Interviewer: The target is a bacterial DinB family protein, with this sequence: MNKLVTEYFPLFKLYQAIRAQLMEALTDADLTYELGGETLPLGMLCKEIGEVQHAYIESFKTFSLHFNYVHPNPEIARSVAQLKSWYAELDAELDRVIESFSDDDLAHKIIDRGGGFTIPIQFQLEIYKEALLIFYGKASIYLRAMRKPRPHQMVEWIA

The starting minibinder is: MTRQERKYYGQLEFSLQYMVDNGYSKDALRRFFNYFMEQYGIKVSKEVADEMYELREEYLAKIN

Here is the predicted structure of the unmutated complex.
Amino acid sequence: MNKLVTEYFPLFKLYQAIRAQLMEALTDADLTYELGGETLPLGMLCKEIGEVQHAYIESFKTFSLHFNYVHPNPEIARSVAQLKSWYAELDAELDRVIESFSDDDLAHKIIDRGGGFTIPIQFQLEIYKEALLIFYGKASIYLRAMRKPRPHQMVEWIA
Amino acid sequence: MTRQERKYYGQLEFSLQYMVDNGYSKDALRRFFNYFMEQYGIKVSKEVADEMYELREEYLAKIN
Repeated sequence: MNKLVTEYFPLFKLYQAIRAQLMEALTDADLTYELGGETLPLGMLCKEIGEVQHAYIESFKTFSLHFNYVHPNPEIARSVAQLKSWYAELDAELDRVIESFSDDDLAHKIIDRGGGFTIPIQFQLEIYKEALLIFYGKASIYLRAMRKPRPHQMVEWIA
Repeated sequence: MTRQERKYYGQLEFSLQYMVDNGYSKDALRRFFNYFMEQYGIKVSKEVADEMYELREEYLAKIN
């Protein structure tokens, strides 16, 4: 096990578990909910965070980050079951890629985020965690607007 | 416990349970715990930190 898997991954997994808990709280009908204005339907927000995770997974393979992936099946944004299955695949692939690094990779490999901004592997994973937290902040507002209960750990960590 | 202390205790408990469920060694659990306490241990009372050390022993006992 590399140091990232030993020292950070157990805590990082809490944030992935919140997404699973959120999916258990939703129905397909909930995914159509909109706050109004130029906001996305909730299901499109859920699709977007999966596409972001895909981009981060690819950046751990290529050492360059690009936000250009779109899931080929647009219907996924209307199905909790398909989102859950896709998230499980994304989580397994992220685990595999992060576990494949040596400690030397963690110390020396950098990821190009564009514009001359380069960072180490662990910092890239921490920035992905920030993207998850932003998604949870948005999702929490949608749940409150729908008058649906938020998952317990979302309340404890996000509000 | 304060809200912040409940948060850190809960995060620790979740992480230790994850490690047991995913076949981490006792040595790996001790390394994670030391890192966790280095980052967050100063943000809790001595009483809560003592409870966190007891929690470590509880979860170490779950690993063969």

Designer: All the structures and outcomes here are computed predictions, not measurements.

Interviewer: Does binding get worse or better with the binder swap R31Y?

Designer: Far worse, the prediction says. R31, on the binder's second helix, rests against target T6. The mutant cannot be placed reliably on the target, so I can only infer that a rigid ring fits poorly where flexible arginine sat.

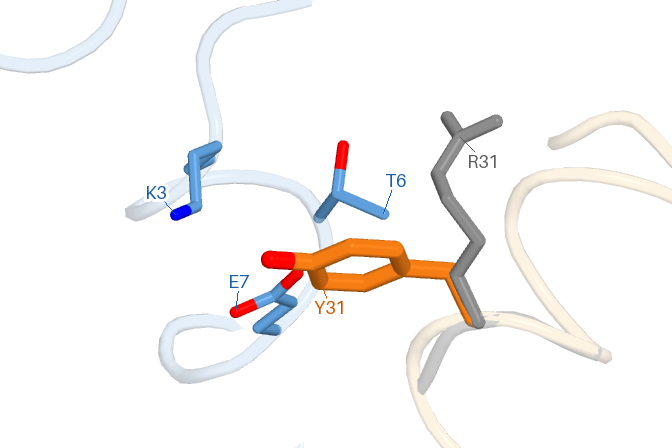
R31Y overlaid on the earlier pose, with the old side chain gray, the new one orange, and target K3, T6 and E7 blue. The close-ups each come from a single predicted structure, whose polar contacts are dashed; the text counts only contacts that most of the models share.

Interviewer: What's the likely effect of Q11K?

Designer: No real change in predicted binding. On the binder's first helix, lysine keeps glutamine's contacts with target L11, L14 and W157 and adds a hydrogen bond to Y15. That brings no clear benefit, so the starting design stays.

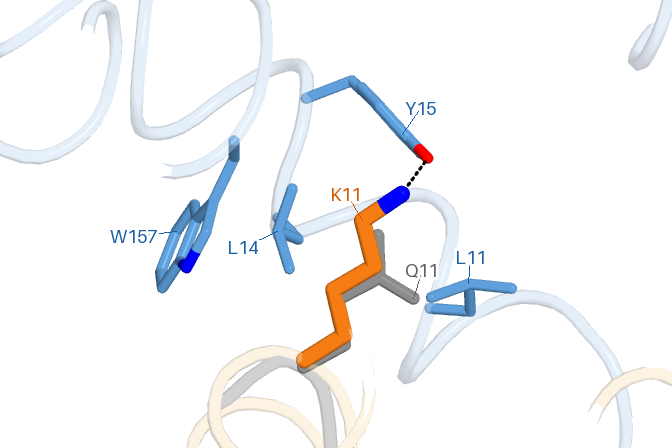
Q11K beside target L11, L14, Y15 and W157.

Interviewer: Does Y24T/Y40I hold the target more firmly than the best design so far?

Designer: No, far less firmly, as modelled. The binder's loop residue Y24 lies against target M1, V5 and P10 and hydrogen-bonds to V5's backbone, while Y40, on the second helix, meets target L11. The shorter replacements may not reach, but the mutant's placement is uncertain and neither swap can be blamed alone.

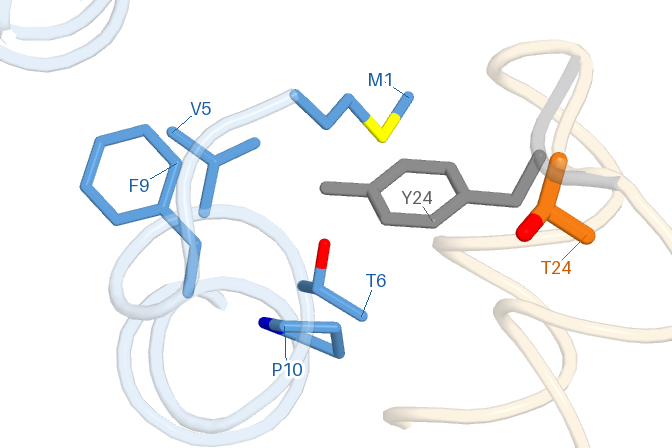
Y24T overlaid on the earlier pose, near target M1, V5 and P10.

Interviewer: Should Y18H bind worse than the best design so far?

Designer: Yes, it is expected to bind worse. Either ring on the first helix touches target P10 and K13. Histidine is smaller and more polar, so it may cover the proline and lysine's carbon chain less well.

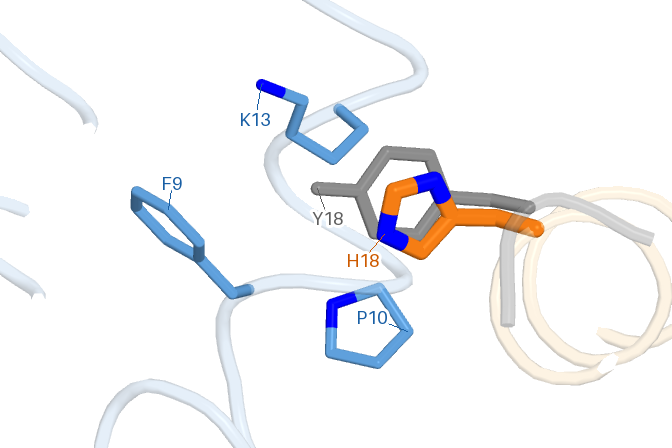
Y18H beside target F9, P10 and K13.

Interviewer: Does E5D/Q11K push affinity up or down?

Designer: Up, in the prediction, and both swaps carry forward. Binder K11 again adds a hydrogen bond to target Y15 while lying against L11, L14 and W157. Binder position 5, on the first helix, has no lasting target contact before or after. Since Q11K alone changes little, E5D seems to matter, by itself or in combination, but the contacts don't explain how.

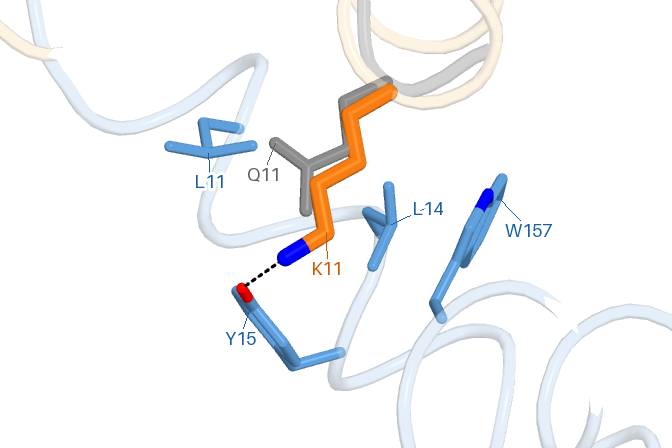
Q11K among target L11, L14, Y15 and W157.

Interviewer: Is binding worse or better with N22L/Y24N?

Designer: Far worse, by prediction, with no dependable bound arrangement. Binder N22, on the first helix, only grazes target M1, whereas Y24 has its ring contacts and its bond to target V5. Losing tyrosine again is a plausible cause, though the leucine could contribute.

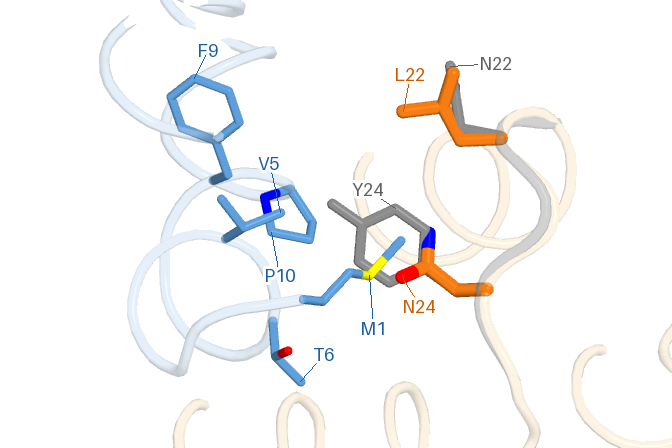
N22L/Y24N overlaid on the earlier pose, near target M1, V5 and P10.

Interviewer: What is G10F/A28Q likely to do?

Designer: A loss in binding is expected. On the first helix, G10 skims target W157, while phenylalanine reaches L14 and Q153. On the second, glutamine turns A28's faint contact with target T6 into a fuller one. The added contacts don't account for the loss, though the extra bulk may disturb the fit.

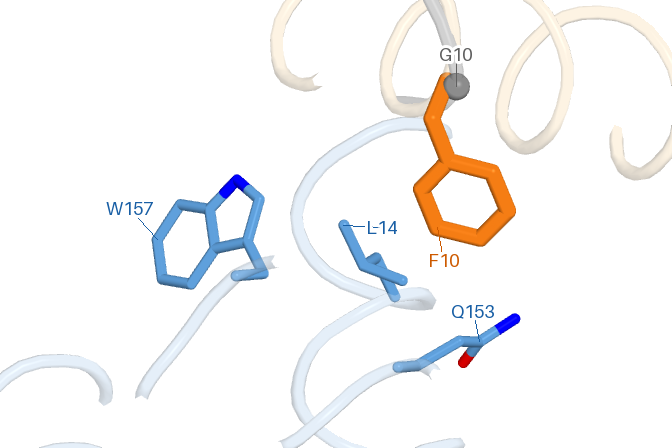
G10F beside target L14, Q153 and W157.

Interviewer: Does F14W/S25D leave the target more firmly bound?

Designer: Yes, more firmly in the model, making this the best design so far. On the first helix, tryptophan keeps phenylalanine's contacts with target K13, L14, A17 and W157, and its larger ring may cover that mostly nonpolar patch better. Binder loop position 25 makes no steady contact either way, but neither swap appears alone, so the credit stays with the pair.

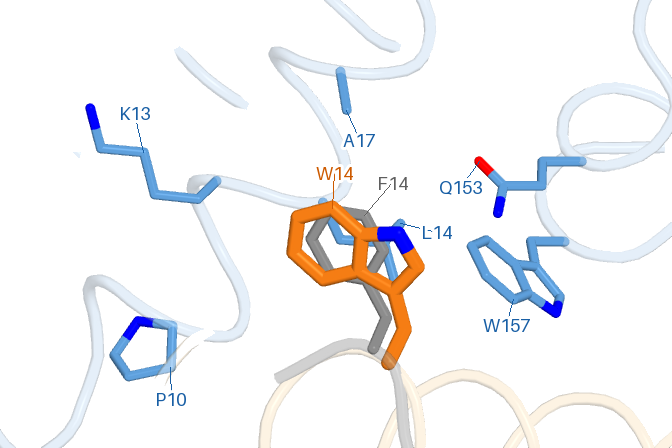
F14W beside target K13, L14, A17 and W157.

Interviewer: Should F36I bind worse than that design?

Designer: Yes, far worse, as computed. Both side chains, on the second helix, only brush target L11, so the contacts don't explain it. Perhaps phenylalanine supports the binder's own fold in a way that branched isoleucine cannot.

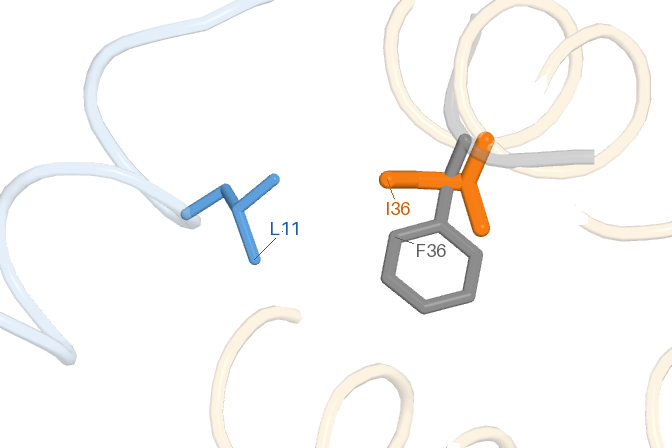
F36I near target L11.

Interviewer: Which way does K7R/R31Y move affinity?

Designer: Sharply down, by prediction, and the mutant finds no reliable position. Beforehand, K7 on the first helix leans on target W157, and binder R31 lightly touches target T6 and E7. R31Y is already damaging alone in the starting design, so this says little about K7R.

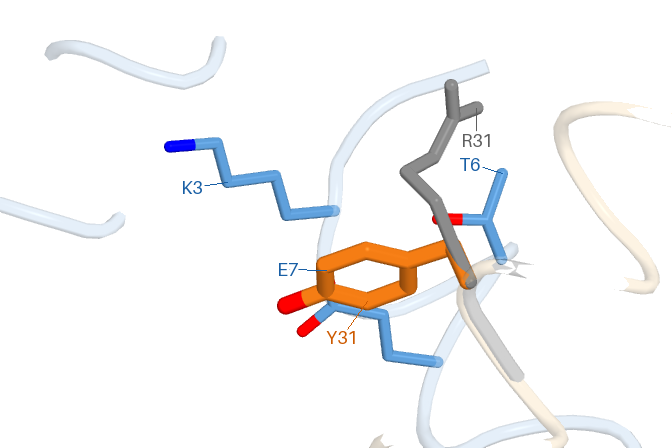
R31Y overlaid on the earlier pose, near target K3, T6 and E7.

Interviewer: Does binding get worse or better with Y35K?

Designer: Better, the model suggests, and the swap is kept. On the second helix, tyrosine contacts target E7 and hydrogen-bonds to target Q122. Lysine gives up that bond but stays against E7. Its positive charge may suit the acidic neighbor, although no salt bridge is predicted.

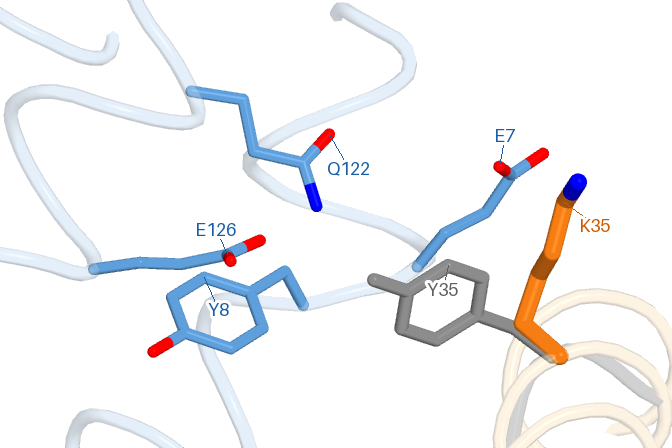
Y35K with target E7, Y8, Q122 and E126.

Interviewer: What's the likely effect of R31S?

Designer: No real change in expected binding, so R31 stays. Serine trades arginine's contact with target T6 for a hydrogen bond to target E7. Arginine thus seems dispensable, which suggests that the trouble with R31Y is the ring it introduces.

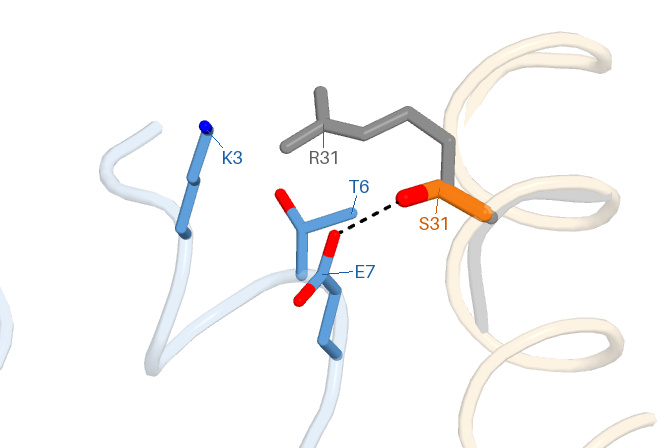
R31S beside target K3, T6 and E7.

Interviewer: Does Y24R/K35H grip more firmly than the best design so far?

Designer: No, much less firmly, as modelled. Arginine in the loop keeps only target M1, losing the contacts with V5 and P10 and the backbone hydrogen bond. Binder H35 still meets target E7, though probably with less charge than lysine, and binder F32 loses target L11. Either swap could contribute, but this is another large loss with Y24 replaced.

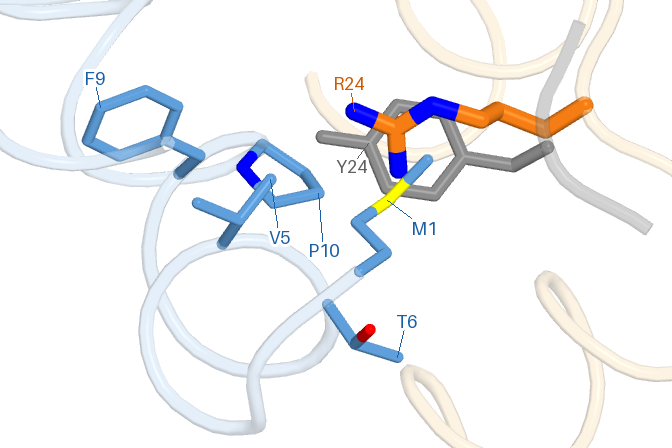
Y24R with target M1, V5 and P10.

Interviewer: Should S15G/F32K bind worse than the best design so far?

Designer: Yes, it is predicted to be far worse, with no trustworthy placement. S15, on the first helix, touches target P10 and hydrogen-bonds to its backbone. F32, on the second, covers target E7, P10 and L11. Glycine removes the hydroxyl and can loosen a helix, while lysine brings charge to a largely nonpolar spot, so either could hurt.

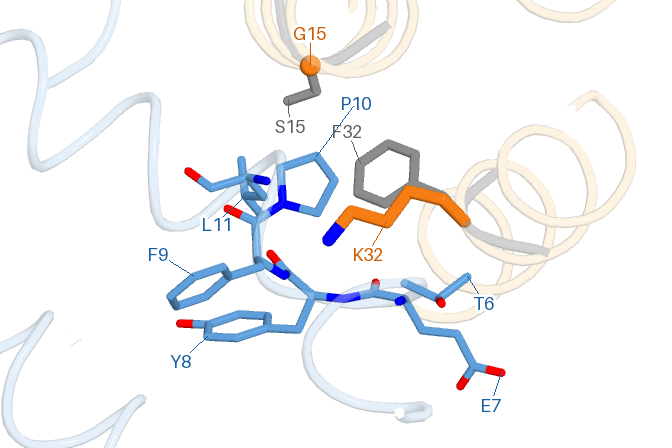
S15G/F32K overlaid on the earlier pose, near target E7, P10 and L11.

Interviewer: Does Q39E push affinity up or down?

Designer: Neither direction, it seems from the prediction. This second-helix position has no persistent target contact as glutamine or glutamate, which may be why the added charge matters little. Q39 stays.

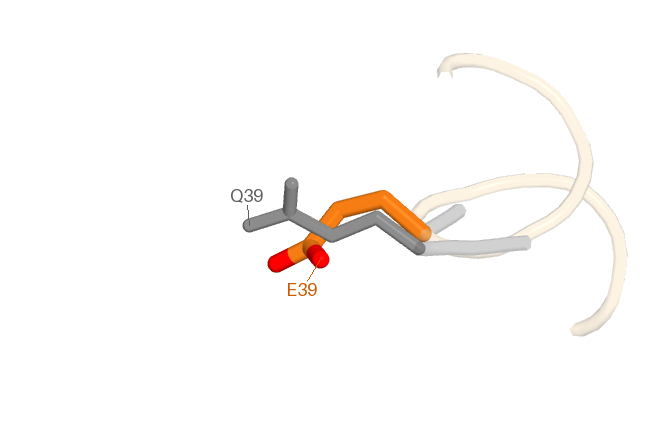
Q39E, with no target residue close enough to be drawn.

Interviewer: Is binding worse or better with A28I/F32H?

Designer: Far worse, as computed. Isoleucine meets target T6 more fully than alanine, but histidine keeps only target P10, losing E7 and L11. Binder S15 also loses its backbone hydrogen bond. A new salt bridge from binder R6 to target E156, and contact between binder Y24 and target T6, don't compensate. I suspect the loss of phenylalanine's nonpolar ring, though A28I may also shift the fit.

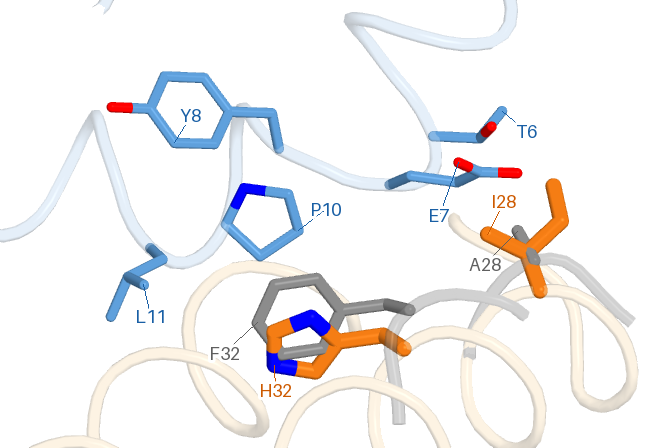
A28I/F32H beside target T6, E7, P10 and L11.

Interviewer: What's the likely effect of K7R/M19Y?

Designer: A large predicted loss in binding. On the first helix, K7 rests on target W157 and M19 on target P10, while the mutant's contacts are too uncertain to describe. Tyrosine may crowd a space that flexible methionine fits, but K7R could also be responsible.

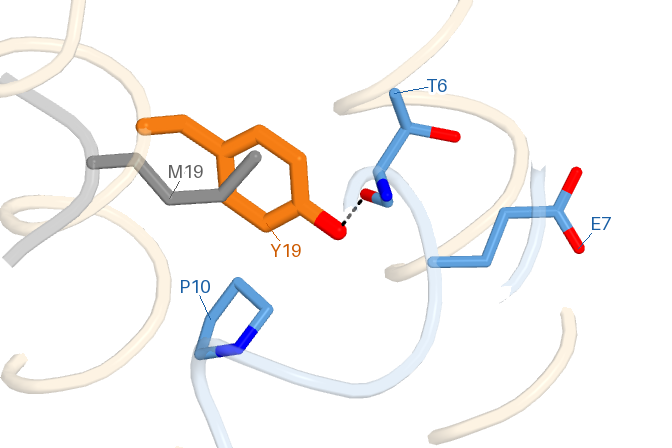
M19Y overlaid on the earlier pose, near target T6, E7 and P10.

Interviewer: Which design comes out best overall?

Designer: The one carrying E5D/Q11K/F14W/S25D/Y35K. It is predicted to bind far better than the start, with a confidently modelled interface.

Its sequence is: MTRQDRKYYGKLEWSLQYMVDNGYDKDALRRFFNKFMEQYGIKVSKEVADEMYELREEYLAKIN

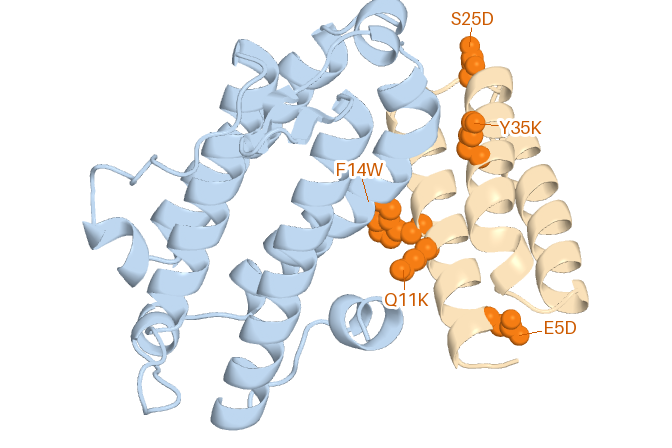
The whole final complex, with the target pale blue, the binder pale orange, and side chains that differ from the start as orange spheres.

Interviewer: What does this target want from a binder?

Designer: The predictions favor aromatic and nonpolar cover around target P10 and L11, supplied by binder Y18, M19, Y24, F32, F36 and Y40. Binder S15 and Y24 add hydrogen bonds to the target's backbone, which suggests keeping a small hydroxyl side chain at 15 and tyrosine at 24.

Around target L14 and W157, the favored design has a large aromatic, W14, and the long chains of K7 and K11. Binder K11 hydrogen-bonds to target Y15 and the backbone of W157, and binder R3 to the backbone of target V155. Beside target E7, lysine is preferred to tyrosine at binder position 35. Binder D5 and D25 arrive in favorable pairs without an evident interface role.

The predictions argue against tyrosine at binder position 31, histidine at 18 and isoleucine at 36. Every mutant replacing binder Y24 or F32 also fares far worse, though each carries a second swap. An extra contact or hydrogen bond is not enough to expect tighter binding, especially when existing aromatic contacts are lost along the way.